Side-chain replacements in a minibinder against an actinomycete protein

The binder covers a surface made of loops, parts of two helices and a short piece of strand on its target, a pyridoxamine 5'-phosphate oxidase N-terminal domain-containing protein from Actinomycetes.

Target sequence: MVTISPEAKKVLDDNLAVQATVNPDGTPDIGPKGSLRSYDDTHIIYNERTARQTLKNIENGSKIIVLAIDLPNHTGYRFLGTPHLHAPGTPVYQEAVEWAKNNGQKDPAYAVLIDVERVDHL

Starting binder, 69 residues: MTDEELRELLKEFGLALYQQFPELGGESAPASKRKFRRLAEAYYGVEVPEEIADEAYEEFIKEIEEEEQ

The predicted pose of the binder on its target:
């Protein structure tokens, strides 16, 4: 795992981020995840609401890459990591539930905690 | 502009983003209050008070979430 700088955290936390995983057939799957945010100095977290293709890819062993762009300031970051599912009844899941309440959203299916392995400044 | 006028503007902005592009708003839709406020500030080129942005966010998210049920 690597340490996420305060600058990279701010770009992730302030901007819409997109996330990619790999399907079982090797093709890419990409989409925005509005709940992507810093969790601590080495982790990113998001709320998995729908438990569809991304969840299947995680269960099949896909890594996650996250892209966040701060276009007005001409900067951006990529975050490569390994996702871990946190189910209802776990502390990380409960933190995700509280975040969801603060943002007017329903309970997620899982909290996805990402062990960050590489940070690229773009 | 009054606080109420700004809140209504932001509510309509949020609805336009999420309802006109439901796939963009679906699985990834719940942007946070923080990201919504920053997007609104970037789009309109002004600082947006947090309390007003949060109220507008809560109004449009509630409407969107009720329609998805």
């Amino acid at each position: 795992m690597v340490t996420i700088s305060p600058e990279a955290k701010k770009v992730l936390d302030d901007n819409l981020a997109v996330q990619a995983t790999v399907n079982p057939d090797g093709t890419p799957d990409i989409g925005p995840k509005g709940s992507l945010r810093s969790y601590d100095d080495t982790h990113i977290i998001y709320n998995e609401r729908t438990a569809r293709q991304t969840l299947k890819n995680i269960e099949n062993g896909s890594k996650i890459i996250v892209l966040a762009i701060d276009l007005p300031n001409h900067t951006g970051y990529r975050f490569l990591g390994t996702p871990h599912l946190h189910a209802p009844g776990t502390p990380v899941y409960q933190e995700a539930v509280e975040w969801a309440k603060n943002n007017g959203q329903k309970d997620p299916a899982y909290a996805v905690l990402i062990d960050v392995e590489r940070v690229d400044h773009l | 502009m009054t606080d109420e006028e700004l809140r209504e503007l932001l509510k309509e902005f949020g609805l336009a983003l999420y309802q006109q592009f439901p796939e963009l708003g679906g699985e990834s839709a719940p942007a946070s209050k923080r990201k919504f406020r920053r997007l609104a500030e970037a789009y309109y080129g002004v600082e947006v008070p947090e309390e007003i942005a949060d109220e507008a966010y809560e109004e449009f998210i509630k409407e969107i979430e009720e329609e998805e049920q």

This surface offers two acidic side chains (Asp13 and Asp14), several nonpolar ones (Leu16, Pro32 and Trp99), and a polar stretch from Asn102 to Gln105. All structures and binding outcomes described here are computed predictions rather than measurements. Replacements are always in the binder, and target residues are identified as such.

1. Ala31→Ser alters a helix 2 residue whose backbone hydrogen-bonds to target Gln105. The variant ranks about level with the starting design, which is retained. Serine keeps that bond, rests against target Gly34 and bonds to its backbone. The added bond may only repay the cost of taking a hydroxyl out of water.

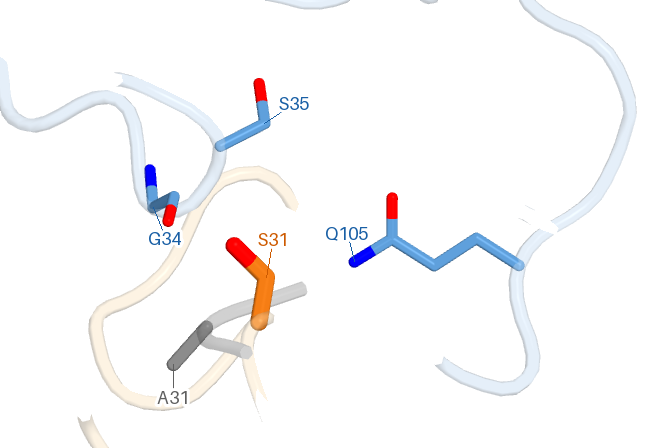
Ala31→Ser, with the old side chain in gray, the new one in orange, and target Gly34, Ser35 and Gln105 in blue. Only one of the repeated predictions is pictured each time, with dashes for its possible hydrogen bonds; the text goes by what most predictions agree on, which may be fewer bonds.

2. Pro30→Leu, Lys33→Leu and Arg34→Tyr come together. Pro30 has no steady contact. In helix 3, Lys33 hydrogen-bonds to target Asn102 and Asn103, while Arg34 lies near target Lys10, touches target Asp13 and forms a salt bridge with target Asp14. The predicted effect is negative. No reliable pose emerges, perhaps because the salt bridge and the lysine's amino group are lost together.

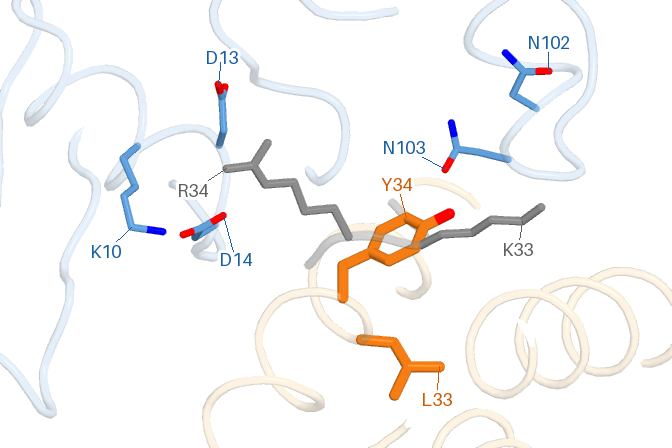
Arg34→Tyr and Lys33→Leu overlaid on the earlier pose, near target Asp13, Asp14, Asn102 and Asn103.

3. Of Pro30→Asp, Lys35→Ile and Glu68→Gln, only the second changes a steady contact: Lys35 hydrogen-bonds to the backbones of target Leu12, Asn15 and Leu36. The variant ranks worse and cannot be placed with confidence. Isoleucine has no side-chain donor for those carbonyls, a likely cause that is not tested alone.

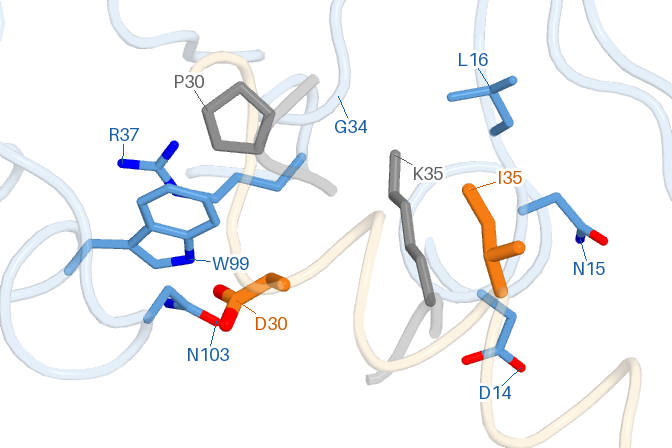
Lys35→Ile and Pro30→Asp overlaid on the earlier pose, near target Asp14, Asn15, Leu16 and Gly34.

4. Ser28→Leu enlarges a helix 2 residue that only grazes target Pro32 and Gly34. It is computed to be unfavorable, and the pose becomes uncertain. Such faint contacts do not explain the result, which may depend on the neighboring binder residues.

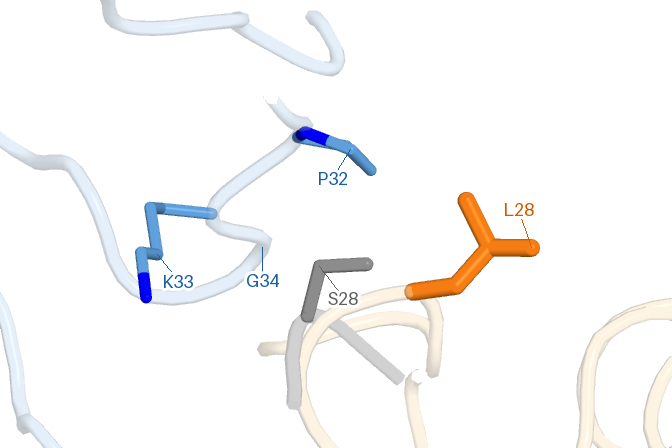
Ser28→Leu beside target Pro32, Lys33 and Gly34.

5. Lys33→Tyr, Lys35→Arg and Arg38→Met replace both lysines that bond to the target backbone and an arginine lying against target Asp14. A weaker binder is expected. Its placement is unresolved. Arginine preserves the charge at position 35, but its broad, flat tip may not fit where lysine's compact amino group does.

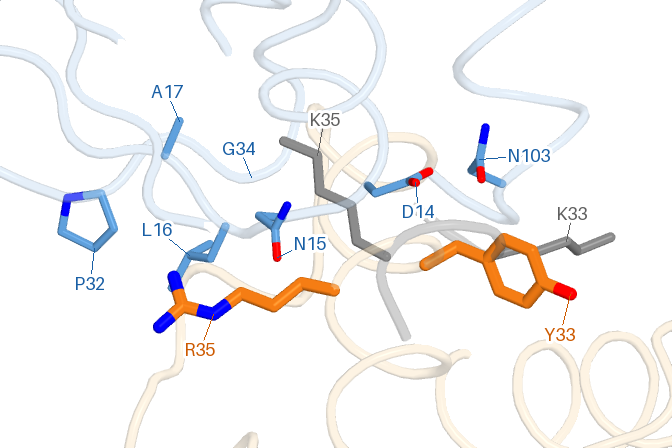
Lys35→Arg and Lys33→Tyr overlaid on the earlier pose, near target Asp14, Asn15 and Asn103.

6. Glu27→Tyr, Ser28→Gln and Ile61→Ser affect, respectively, a salt bridge to target Lys33, light contacts with target Pro32 and Gly34, and helix 4 packing on target Gly104. The ranking is essentially unchanged, so the starting design stays. Gln28 now rests on target Pro32, Tyr27 skims target Gly34 and Arg49, and Ser61 has no steady partner. Binder Leu24 leaves target Pro32, and binder Lys35 loses one bond. Gains and losses may cancel.

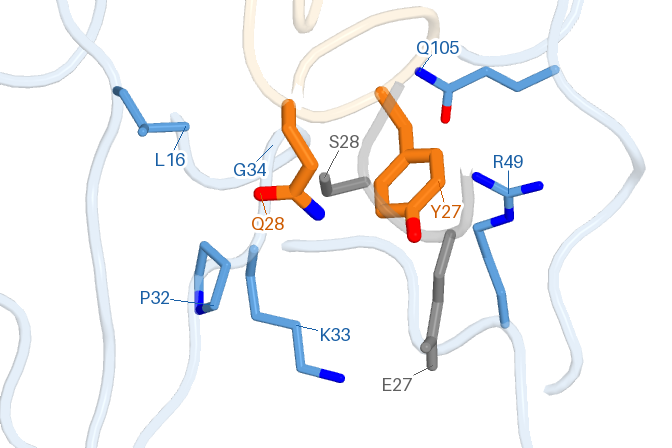
Glu27→Tyr and Ser28→Gln near target Pro32, Lys33, Gly34 and Arg49, with the old binder overlaid on the new pose.

7. Arg38→Lys and Leu39→Met in helix 3 accompany Asp54→Asn in helix 4. Of the old residues, only Arg38 steadily touches the target, at Asp14. The variant ranks better and becomes the best design so far. Lys38 keeps that contact, Asn54 makes none, and Met39 reaches target Leu16. Flexible methionine meeting a nonpolar side chain is a plausible reason, though the three effects cannot be separated.

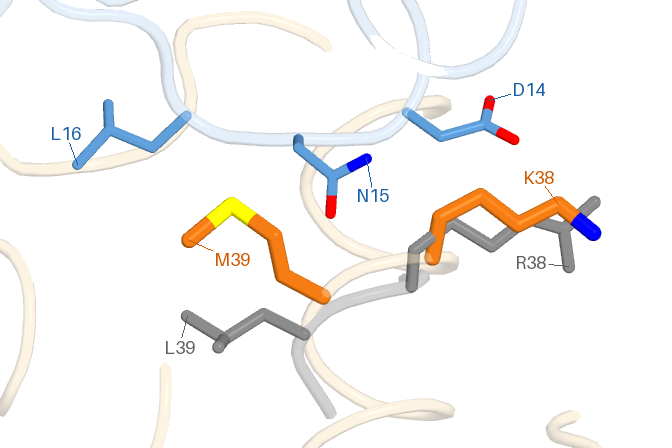
Arg38→Lys and Leu39→Met beside target Asp14, Asn15 and Leu16.

8. Leu24→Tyr, Ala31→Leu and Tyr57→Ile change three contact residues. Leu24 lies on target Pro32, Ala31 now nestles against target Gly34 and Ser35, and Tyr57 hydrogen-bonds to target Asn103 and Gln105. By the score, the result is inferior to variant 7. No dependable pose is found. Leucine may be too bulky at position 31, where the two backbones come close enough to bond.

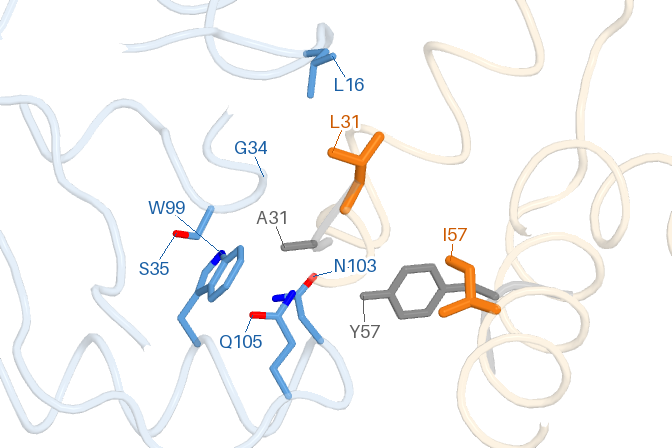
Ala31→Leu and Tyr57→Ile near target Gly34, Ser35, Asn103 and Gln105.

9. Phe21→His, Ser28→Leu and Pro30→Ala involve residues with little contact. Phe21, in a loop, has no steady partner, Ser28 brushes target Leu16 and Pro32, and Pro30 brushes target Gly34. The predicted effect is strongly positive, and all three are carried forward. Ala30 packs against target Arg49, while His21 and Leu28 make no steady contact. Binder Ala29 gains a backbone bond to target Gln105, and binder Met39 reaches target Asn15. Binder Glu27 and Tyr57 lose target Lys33 and Asn103, respectively. Removing proline may let helix 2 settle differently, which could explain why Leu28, unfavorable in variant 4, is now accommodated.

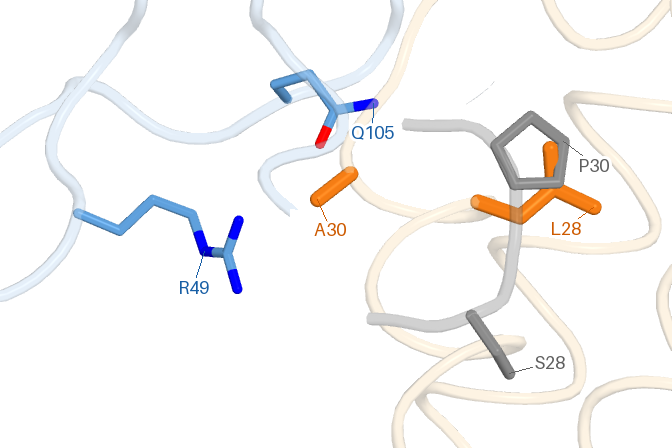
Pro30→Ala and Ser28→Leu with target Arg49 and Gln105, the old binder overlaid on the new pose.

10. Ala31→Ser is made in a setting where alanine touches target Gly34 and bonds through its backbone to target Gln105. The variant is superior by the score and becomes the best design so far. Serine keeps the first contact but loses the bond, and binder Arg34 no longer sits near the like charge of target Lys10. Reduced repulsion may contribute. Comparison with variant 1 shows that a replacement's effect depends on its background.

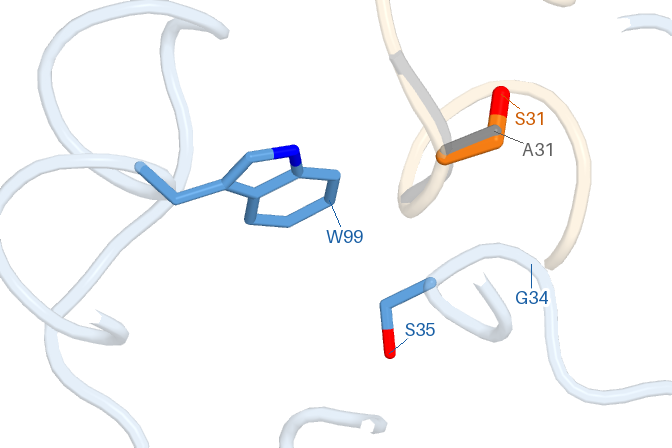
Ala31→Ser beside target Gly34, Ser35 and Trp99.

11. Ser32→Asp, Lys33→Tyr and Arg34→Asp alter a loop residue resting on target Trp99 and the two following residues, which engage target Asn102, Asn103, Asp13 and Asp14. The combination is computed to be highly unfavorable. It yields no trustworthy pose. Aspartate at position 34 probably turns a salt bridge into repulsion, although the other replacements may also matter.

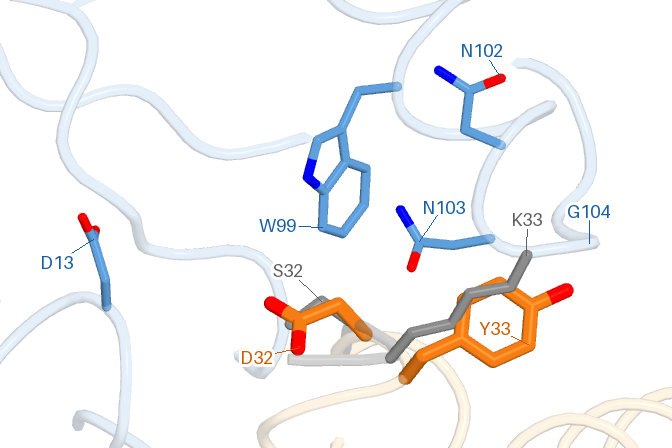
Lys33→Tyr and Ser32→Asp near target Asp13, Trp99, Asn102 and Asn103.

12. Glu27→Lys, Lys38→Arg and Ile61→Met are combined. Glu27 now lies on target Pro32 and bonds to the backbone of target Gly34, Lys38 touches target Asp14, and Ile61 grazes target Asn103 to Gln105. This variant ranks far worse. Lys27 has no steady contact and binder Leu24 loses target Pro32, while Arg38 and Met61 change little. Backbone bonding to target Gln105 moves from binder position 29 to 30 and 31. The loosened hold around target Pro32 is a likely contributor.

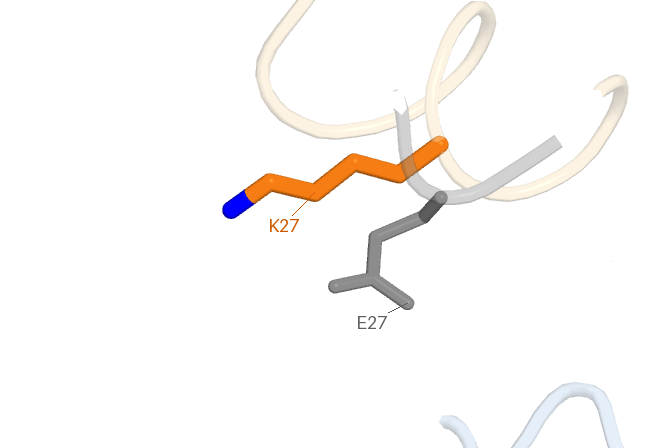
Glu27→Lys, with the old binder overlaid on the new pose and no target residue close enough to draw.

13. Glu27→Trp, Ala29→His and Ser31→Leu enlarge three helix 2 residues that together engage target Pro32, Gly34 and Gln105. The variant is expected to be a much weaker binder. The pose shifts: His29 bonds backbone to backbone with target Gly34, but Trp27 and Leu31 make only glancing contacts. Despite new packing by binder Ala30 and Lys33, binder Leu24, Met39 and Tyr57 each lose a contact. The added bulk probably prevents helix 2 from seating as before.

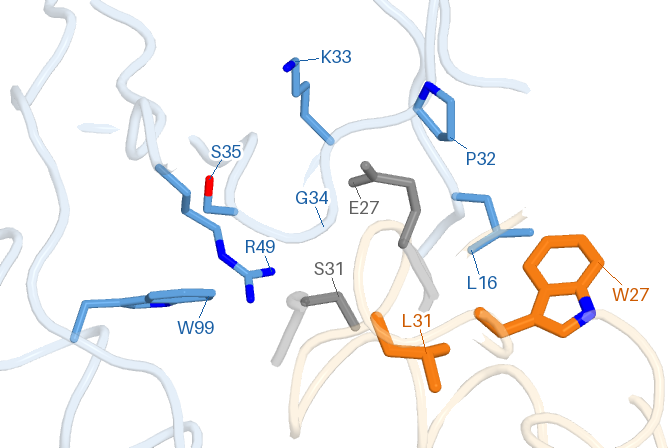
Ser31→Leu and Glu27→Trp near target Leu16, Pro32, Gly34 and Ser35.

14. Ile61→Met is made alone, at a residue that lightly touches target Asn103, Gly104 and Gln105. The predicted effect is negative. Methionine touches them just as lightly, but binder Tyr57 loses its bond to target Gln105, backbone bonding shifts as in variant 12, and binder Lys35 gains contact with target Asp13. The cost seems indirect, and it may account for part of the decline in variant 12.

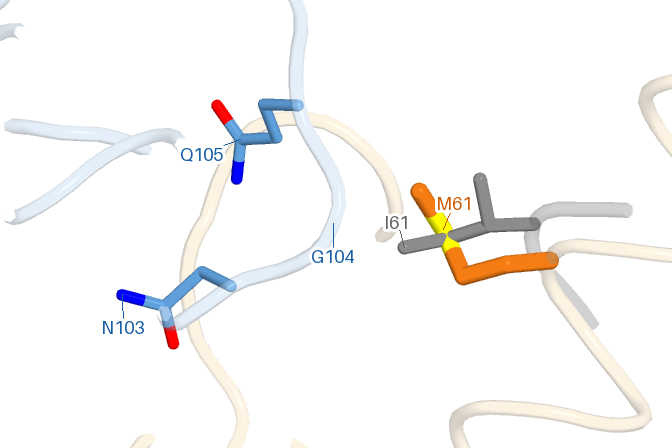
Ile61→Met beside target Asn103, Gly104 and Gln105.

15. Glu27→Gln, Lys33→Glu and Ile61→Val change, in turn, the partner of target Pro32 and Gly34, the donor to the backbone of target Asn102, and a light contact around target Gly104. By the score, the variant is greatly inferior. Gln27 preserves both contacts and Val61 still grazes the target, but Glu33 keeps only its backbone bond to target Asn103. Binder Arg34 also returns near target Lys10. Glutamate's inability to donate to a carbonyl is a plausible cause, though not an isolated one.

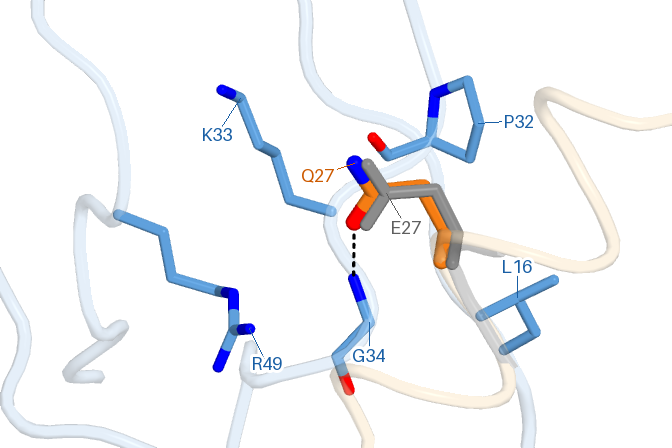
Glu27→Gln near target Pro32, Lys33, Gly34 and Arg49.

16. Tyr57→Phe removes the hydroxyl from a helix 4 residue that hydrogen-bonds to target Gln105. The predicted effect is about neutral, and tyrosine is retained. Phenylalanine only brushes target Asn103 and Gln105, suggesting that the bond contributes little.

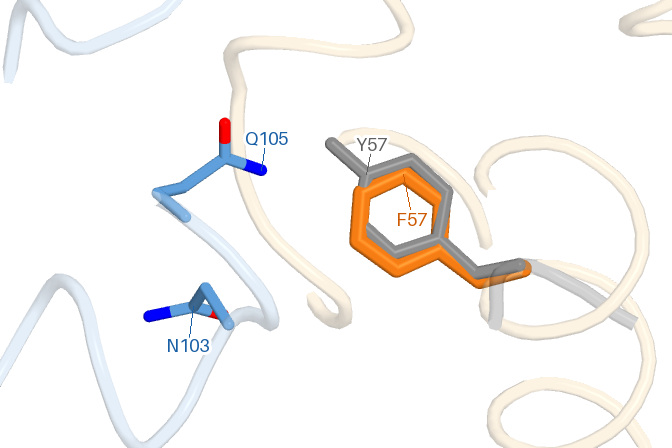
Tyr57→Phe beside target Asn103 and Gln105.

The best design overall is variant 10, which ranks far better than the start and has a confidently predicted interface. It carries Phe21→His, Ser28→Leu, Pro30→Ala, Ala31→Ser, Arg38→Lys, Leu39→Met and Asp54→Asn.

Final sequence: MTDEELRELLKEFGLALYQQHPELGGELAASSKRKFRKMAEAYYGVEVPEEIANEAYEEFIKEIEEEEQ

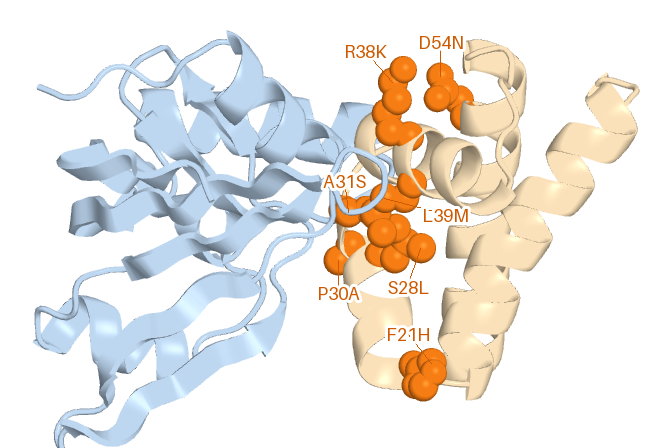
The final complex, with the target in pale blue, the binder in pale orange, and side chains that differ from the start as orange spheres.

The predictions favor a positively charged helix 3 in the binder. Lys33 and Lys35 donate hydrogen bonds to the target backbone, Arg34 and Lys38 meet target Asp14, and nonpolar Met39 covers target Asn15 and Leu16. In helix 2, they favor Leu24 on target Pro32, a hydrogen-bonding Glu27 beside target Gly34, and small residues at positions 29 to 31, followed by Ser32 against target Trp99. In helix 4, position 57 accepts tyrosine or phenylalanine, and isoleucine is preferred to methionine at 61.

The predictions disfavor replacing the basic residues at binder positions 33 to 35, reversing the charge at 27, or adding bulk at 31. These cautions come from combined replacements, so they describe the needs of each region more securely than those of any single residue.